Substitutions in a helical minibinder against an HNH nuclease domain protein

The starting design is a 71-residue minibinder that lays two helices against an HNH nuclease domain-containing protein from Tremellales.

Target sequence, possibly one domain of the protein: MSPSPKTTDEIASHLFARSPPPLEPGTRVYAPELTKPIAGLKEHMYVIAALHLANDDIHHCHLIAQDNEGDTTANLLHATLHRREGDYWNSKYWWSNVRSHPLIPSTSDAKSFVDSCETVKKNREDDTKMRERQWDELKKIVEWTRSNYKS

Starting binder sequence: SMSDPELRAEIAETKRQIRGLFYQEMVAFKRYKANEGRDDEARAADAALRDVLIAQILELWDYKQSLEAQL

Folding the sequences together gives this model.
């Protein structure tokens, strides 16, 4: 019997158990029943935002990133959510507002990945490796924010 | 020349204007995506609107940077 996930660990395990999702998940939240549990976690708002993003919940991630404009982690979340919604110009704008961050090797590399996502979508190419890179990135965002931001 | 409080107020107003333009750009972008394969005229209008909004954002961003450089 698998009760509904309630803790941060349970929610993260549930979200990351699925196969790597599309680069652009569209307007659907993956597990809409988790929106309130995620929002109610006793975690820092950036951990909550990262979990919303892993749940394909662009809107709720955007609210937190928007409210914290100027902070490099908030800007990183902002850049990442726009890449996932397919707004590639906007994503690169927000990456330009992240000079450096431990989660990325460089701003240039992050922007190059955005360009690759746009190209793969435009050319209808196999995006399997890019979905795997994206999923690893999202796991690292959740892990890193949990380690660096205590509530 | 502006005092520091006047510069900070102008920076805050410029940020507000940029945020409003980002909202409009996002709305135009979502409408553009929703019309894929349907209405070429509406898509062209939204693409043109996005180009205008992007230019305005970049102009205000440059202005904001010039104000921040004075602090």
């Amino acid at each position: 019997m698998s009760p509904s996930p309630k803790t941060t660990d349970e929610i993260a395990s549930h979200l990351f158990a699925r196969s790597p999702p599309p680069l652009e998940p569209g307007t659907r939240v993956y597990a809409p029943e988790l929106t309130k549990p995620i929002a109610g976690l006793k975690e820092h708002m950036y951990v909550i935002a990262a979990l919303h993003l892993a749940n394909d919940d662009i809107h709720h991630c955007h609210l937190i990133a928007q409210d914290n404009e100027g902070d490099t982690t908030a800007n990183l979340l902002h850049a990442t959510l726009h890449r996932r919604e397919g707004d590639y110009w906007n994503s690169k704008y927000w990456w330009s507002n992240v000079r450096s961050h431990p989660l990325i090797p460089s701003t240039s590399d992050a922007k190059s990945f955005v360009d690759s996502c746009e190209t793969v979508k435009k050319n209808r190419e196999d995006d399997t490796k890019m979905r795997e890179r994206q999923w690893d990135e999202l796991k690292k965002i959740v892990e890193w924010t949990r380690s660096n931001y205590k509530s | 020349s502006m005092s520091d409080p006047e510069l900070r107020a102008e920076i805050a107003e410029t940020k507000r204007q940029i945020r409003g333009l980002f909202y409009q750009e996002m709305v135009a972008f979502k409408r553009y995506k929703a019309n894929e394969g349907r209405d070429d005229e509406a898509r062209a209008a939204d693409a043109a609107l996005r180009d205008v909004l992007i230019a305005q954002i970049l102009e205000l961003w440059d202005y904001k940077q010039s104000l921040e450089a004075q602090l």

On the binder's first helix, R19 rests against target Q66, F22 against target W89, N90 and Y93, M26 against target H62, and F29 against target loop residues G86 and D87. Binder E25 hydrogen-bonds to target N90 near the like charge of target D87, and binder K33 forms a salt bridge with target E24. On the second helix, R50 pairs with target D87, while I54, I57 and L58 gather around target W89, and W61 lies against target Y93.

All structures and outcomes here are computed rather than measured, with each effect judged at the predicted binding interface. Each mutant is built on and compared with the baseline, the best design so far.

1. Problem: What does F29Y+K30H do on the first helix? Solution: The pair is predicted to be deleterious. Binder F29 covers target G86 and D87, while K30 only grazes target E85. The mutant cannot be placed reliably, so its contacts offer no explanation, and neither substitution can be singled out.

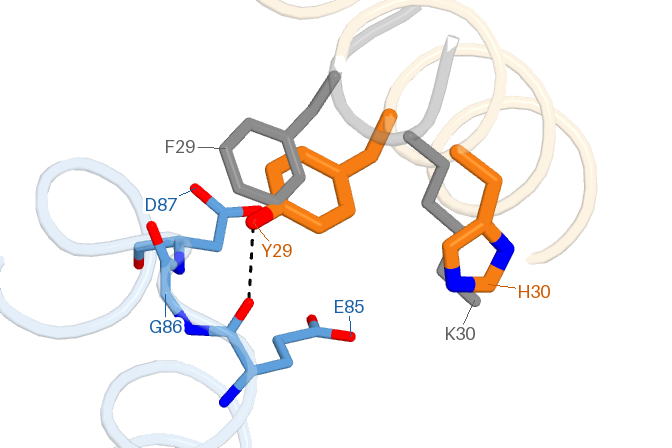
F29Y+K30H near target E85, G86 and D87, with old side chains in gray, new ones in orange and target residues in blue. Here and below, any dashes link polar atoms that lie close in one sampled model; the description keeps to bonds found in a majority of the models.

2. Problem: How does F22S, also on the first helix, fare? Solution: It is predicted to be deleterious. Serine removes a ring that lies against target W89, N90 and Y93. Lost packing is a plausible cause, though the mutant's position is too uncertain to confirm it.

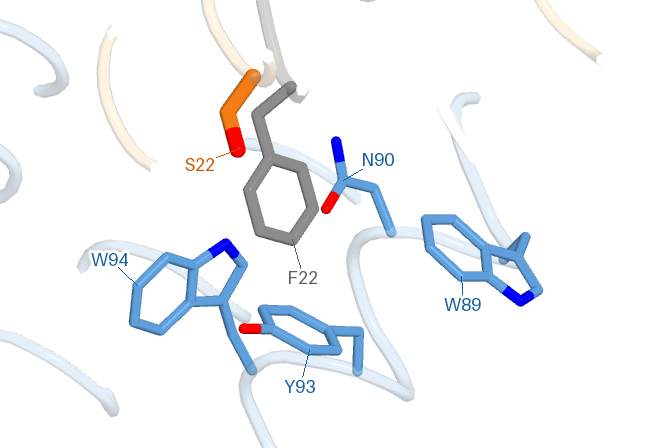
F22S with target W89, N90, Y93 and W94.

3. Problem: What about R19H, one turn earlier? Solution: The predicted effect is deleterious. Binder R19 leans on target Q66, which the shorter histidine may struggle to reach, but there is no dependable model of the new contacts.

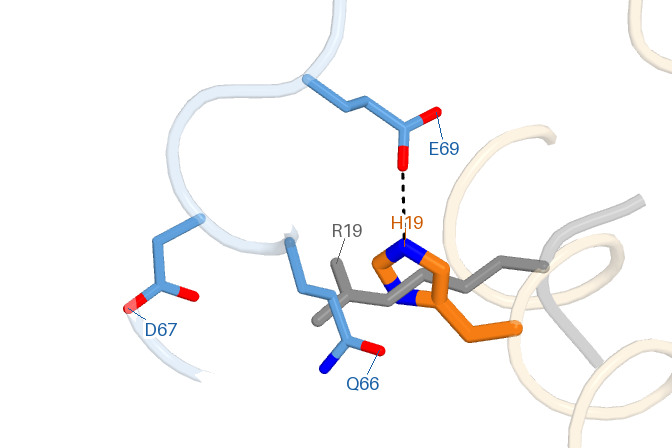
R19H beside target Q66, D67 and E69.

4. Problem: What happens with I54H on the second helix? Solution: It is predicted to be strongly beneficial and becomes the baseline. Both side chains contact target W89, but a flat, polar imidazole may suit that indole better than branched isoleucine does. Elsewhere, binder W61 gains a hydrogen bond to target N97, and binder E25 loses its bond to target N90.

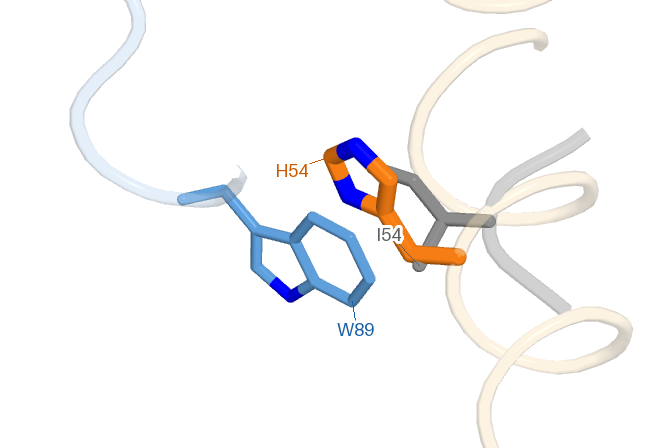
I54H next to target W89.

5. Problem: How does W61T, farther along that helix, compare? Solution: The prediction is beneficial, and T61 is carried forward. Tryptophan packs against target Y93 and hydrogen-bonds to target N97. Threonine gives up that bond but both touches and hydrogen-bonds to Y93, which binder L58 now reaches too. A small polar side chain may let the helix fit the tyrosine more closely.

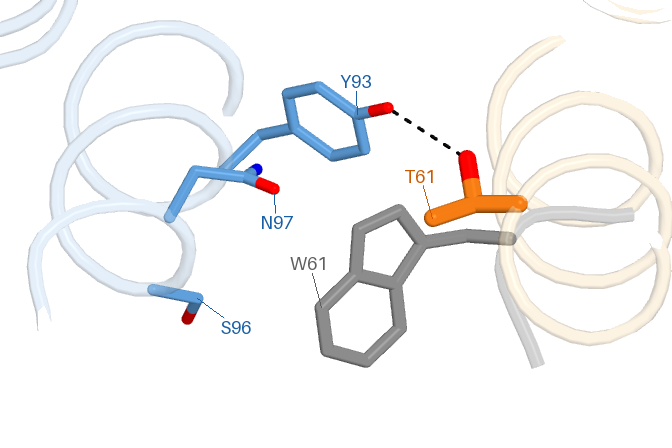
W61T with target Y93, S96 and N97.

6. Problem: What is the effect of I18M on the first helix? Solution: It is predicted to be neutral, so I18 stays. Either side chain only skims target Y93. Binder E25 regains its hydrogen bond to target N90 while binder F22 loses contact with target W89, changes that may offset each other.

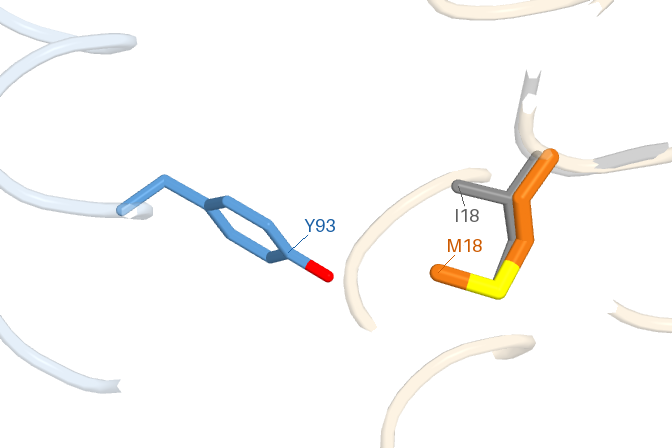
I18M near target Y93.

7. Problem: Where does F22Y+K33R lead? Solution: Together they are predicted to be strongly deleterious. Binder Y22 hydrogen-bonds to target H78, H82 and W94 and packs against N90 and W94, leaving target W89 and Y93. Binder R33 keeps the salt bridge to target E24 and adds a hydrogen bond to the target E85 backbone, while binder L58 loses target Y93. The new bonds may not repay the lost aromatic packing, though the two substitutions are not separated.

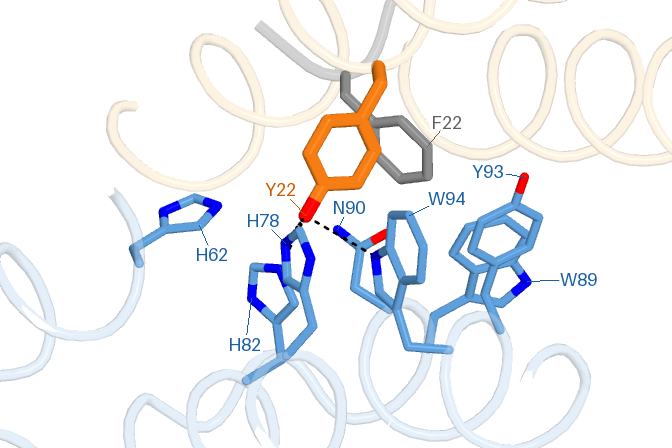
F22Y among target H78, H82, W89, N90, Y93 and W94.

8. Problem: What does E25F do beside target D87? Solution: Its predicted effect is strongly deleterious. Phenylalanine removes a close approach of negative charges and packs against D87, but the salt bridge from binder R50 to that aspartate disappears. The ring may crowd out the arginine and shield the target's charge from water.

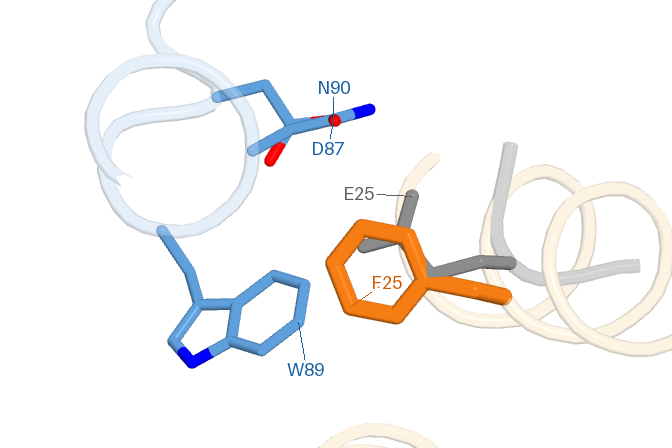
E25F with target D87, W89 and N90.

9. Problem: And E25I at the same site? Solution: It is predicted to be deleterious. Isoleucine hardly reaches target D87, yet binder R50 again loses its salt bridge, and binder L58 slips off target Y93. An acid at binder position 25 may help hold R50 in place, which neither hydrophobic replacement appears to do.

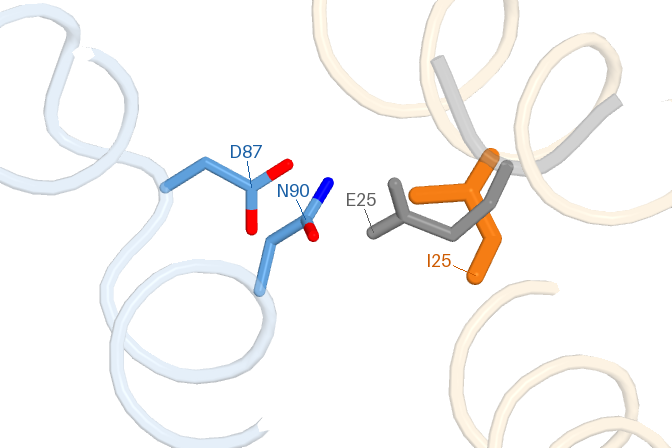
E25I near target D87 and N90.

10. Problem: How does F29V fare opposite the target loop? Solution: The prediction is deleterious. In the baseline, binder F29 spans target E85, G86 and D87, whereas valine, probably too short, makes no lasting contact. The salt bridges from binder K33 to target E24 and binder R50 to target D87 also go, although binder R19 gains a hydrogen bond to the target Q66 backbone.

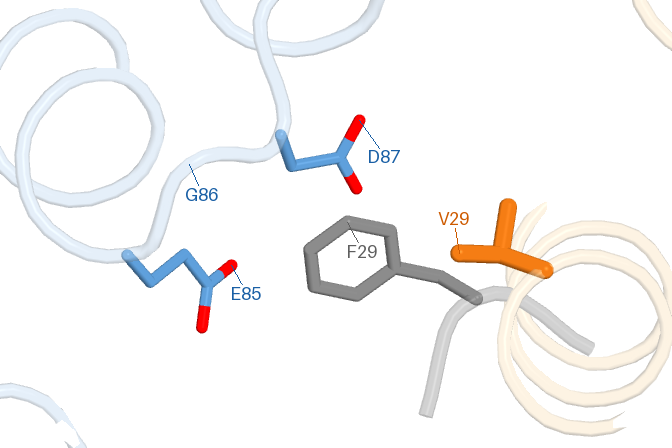
F29V opposite target E85, G86 and D87.

11. Problem: What comes of E25D+K30H? Solution: This pair is predicted to be beneficial, and both substitutions join the baseline. Binder D25 remains near the like charge of target D87, and H30 brushes target E85 where K30 has no consistent contact. A shorter acid might fit better beside the salt bridge from binder R50, but the contacts change little and neither substitution is tested alone.

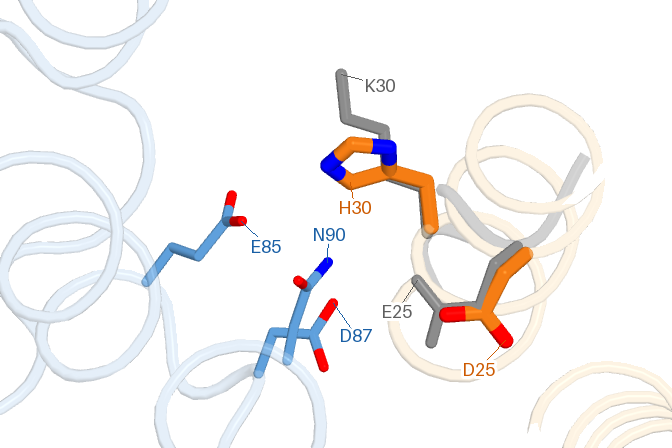
E25D+K30H with target E85, D87 and N90.

12. Problem: What does H54Y do on the second helix? Solution: It is predicted to be deleterious. Tyrosine lies against target W89 as histidine does, but binder F22 loses its own contact with that tryptophan. The larger ring may disturb how the two helices share W89.

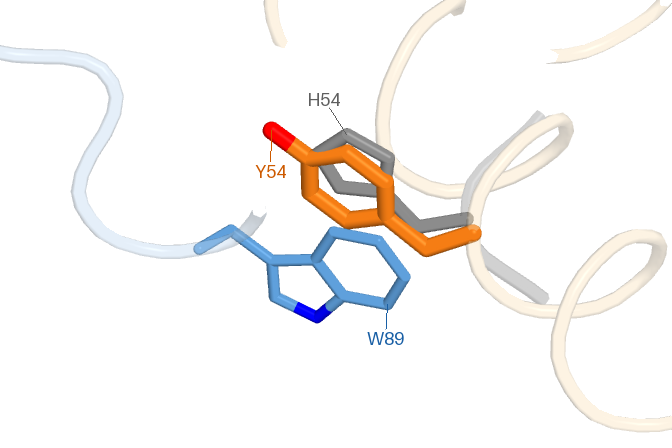
H54Y beside target W89.

13. Problem: How does F29M compare with the baseline? Solution: Methionine is predicted to be deleterious here. It retains contact with target D87 but loses target E85 and G86. A broad, flat ring seems to cover this loop better than a flexible chain, perhaps because glycine leaves the backbone accessible.

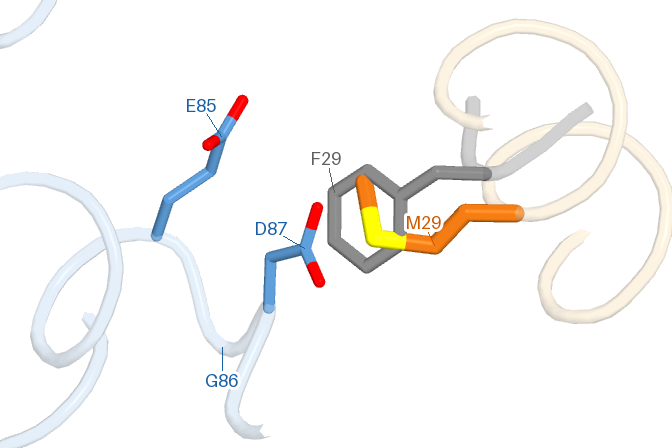
F29M with target E85, G86 and D87.

14. Problem: What follows from L58W on the second helix? Solution: The predicted effect is neutral, and L58 is kept. Tryptophan preserves leucine's contacts with target W89 and Y93 and extends to target S96. There appears to be room for a larger side chain, with no clear reward for filling it.

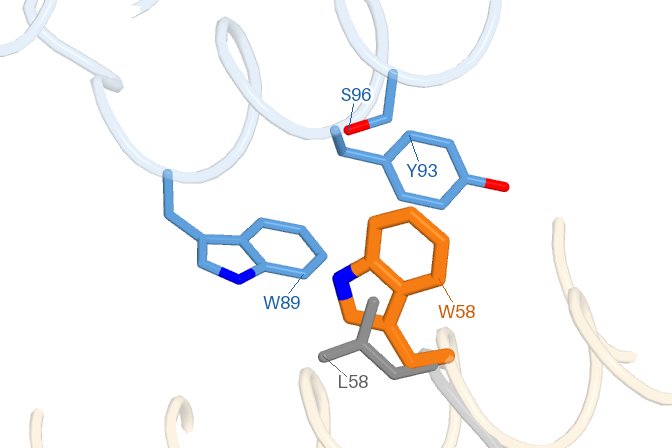
L58W near target W89, Y93 and S96.

15. Problem: What about R50W, earlier in that helix? Solution: It is predicted to be strongly deleterious. Arginine's salt bridge to target D87 is gone, tryptophan finds no stable partner, and binder L58 loses target Y93. This suggests that bulk cannot stand in for a positive charge facing the acidic loop.

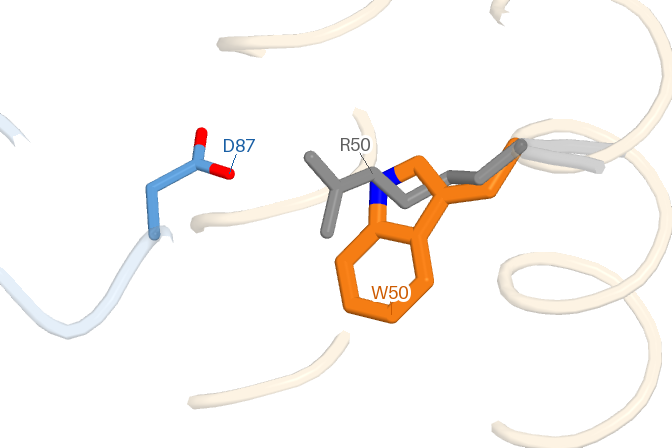
R50W opposite target D87.

16. Problem: What happens when H54I restores the starting residue? Solution: The reversal is predicted to be deleterious. Both residues sit against target W89, so the contacts alone do not explain the gap. The result agrees with mutant 4, showing that the modelled preference for histidine persists in this baseline.

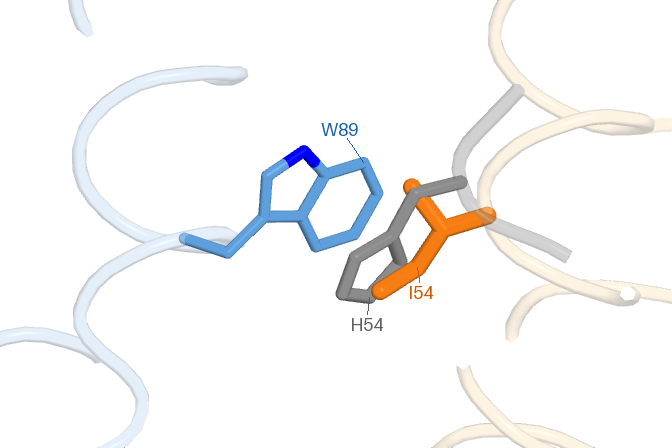
H54I next to target W89.

17. Problem: How does H30K+K33H fare on the first helix? Solution: The combination is predicted to be neutral and is not carried forward. Binder position 30 loses its light touch on target E85, and position 33 loses its salt bridge to target E24. Neither contact looks essential, which hints that D25 matters more in mutant 11, although the paired changes could mask each other.

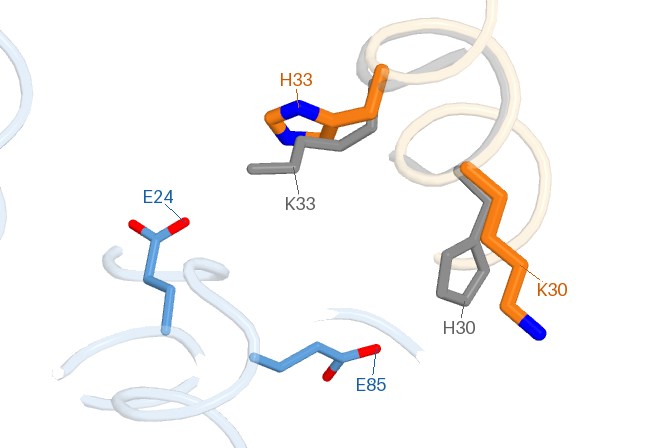
H30K+K33H with target E24 and E85.

18. Problem: What is the effect of Q56E on the second helix? Solution: The prediction is neutral, leaving the baseline unchanged. Neither glutamine nor glutamate holds a contact with the target, so the added charge probably lies too far from the interface to matter.

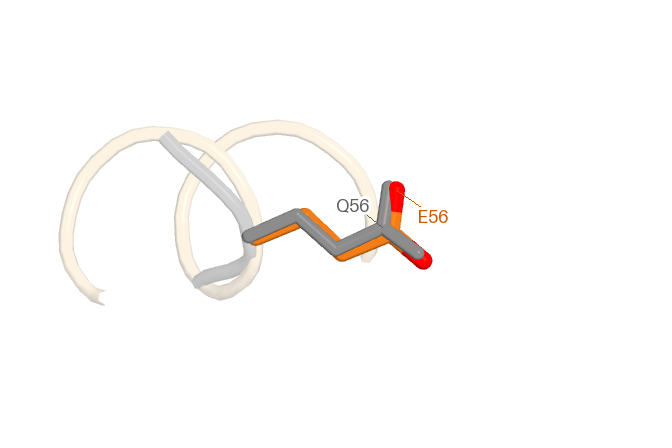
Q56E, with no target residue close enough to be drawn.

19. Problem: What does I18N+H54W do, with a substitution on each helix? Solution: It is predicted to be strongly deleterious. In the baseline, binder I18 grazes target Y93 and binder H54 rests on target W89, but the mutant has no trustworthy placement. Tryptophan may be too large at position 54, as tyrosine seems to be, though the polar asparagine could also contribute.

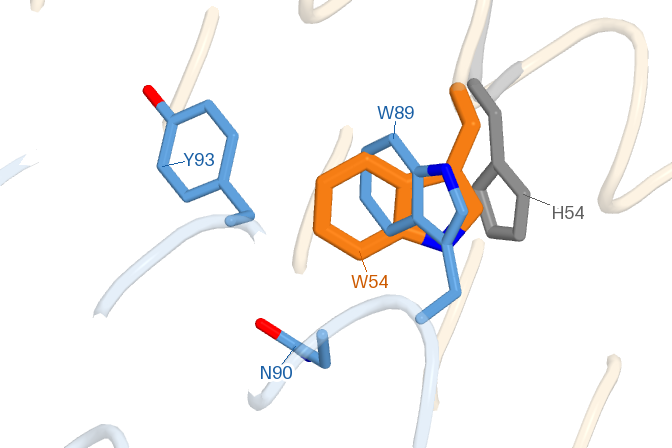
H54W laid onto the baseline's pose, with target W89, N90 and Y93.

The best design overall is mutant 11, which carries E25D+K30H+I54H+W61T. Relative to the start, this set is predicted to be strongly beneficial, and its interface is modelled with confidence.

Final binder sequence: SMSDPELRAEIAETKRQIRGLFYQDMVAFHRYKANEGRDDEARAADAALRDVLHAQILELTDYKQSLEAQL

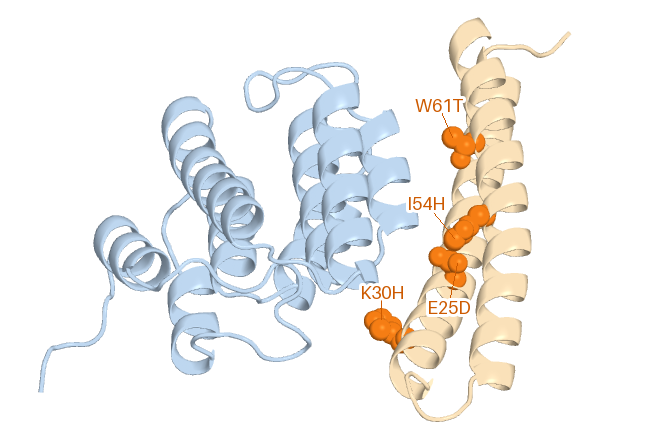
The final complex, with the target in pale blue, the binder in pale orange and side chains that differ from the start as orange spheres.

The predictions favor a binder that wraps target W89 and Y93 with both helices. That means phenylalanine at binder position 22, histidine at 54, hydrophobic side chains at 57 and 58, and a small hydrogen-bonding threonine at 61. At the target's E85 to D87 loop, they favor binder F29 for coverage, R50 for a salt bridge to target D87, and an acid at 25, which is aspartate alongside H30 in the best design. Binder R19 also looks worth keeping: in the final model it hydrogen-bonds to the target Q66 backbone and pairs with target E69.

The binder appears to tolerate I18M, Q56E, L58W and H30K+K33H. The predictions argue against shrinking F22, replacing the F29 ring with an aliphatic chain, putting hydrophobic residues at 25 or 50, or exchanging H54 for isoleucine or a larger ring. They also suggest caution about gaining hydrogen bonds at the cost of packing against target W89 and Y93.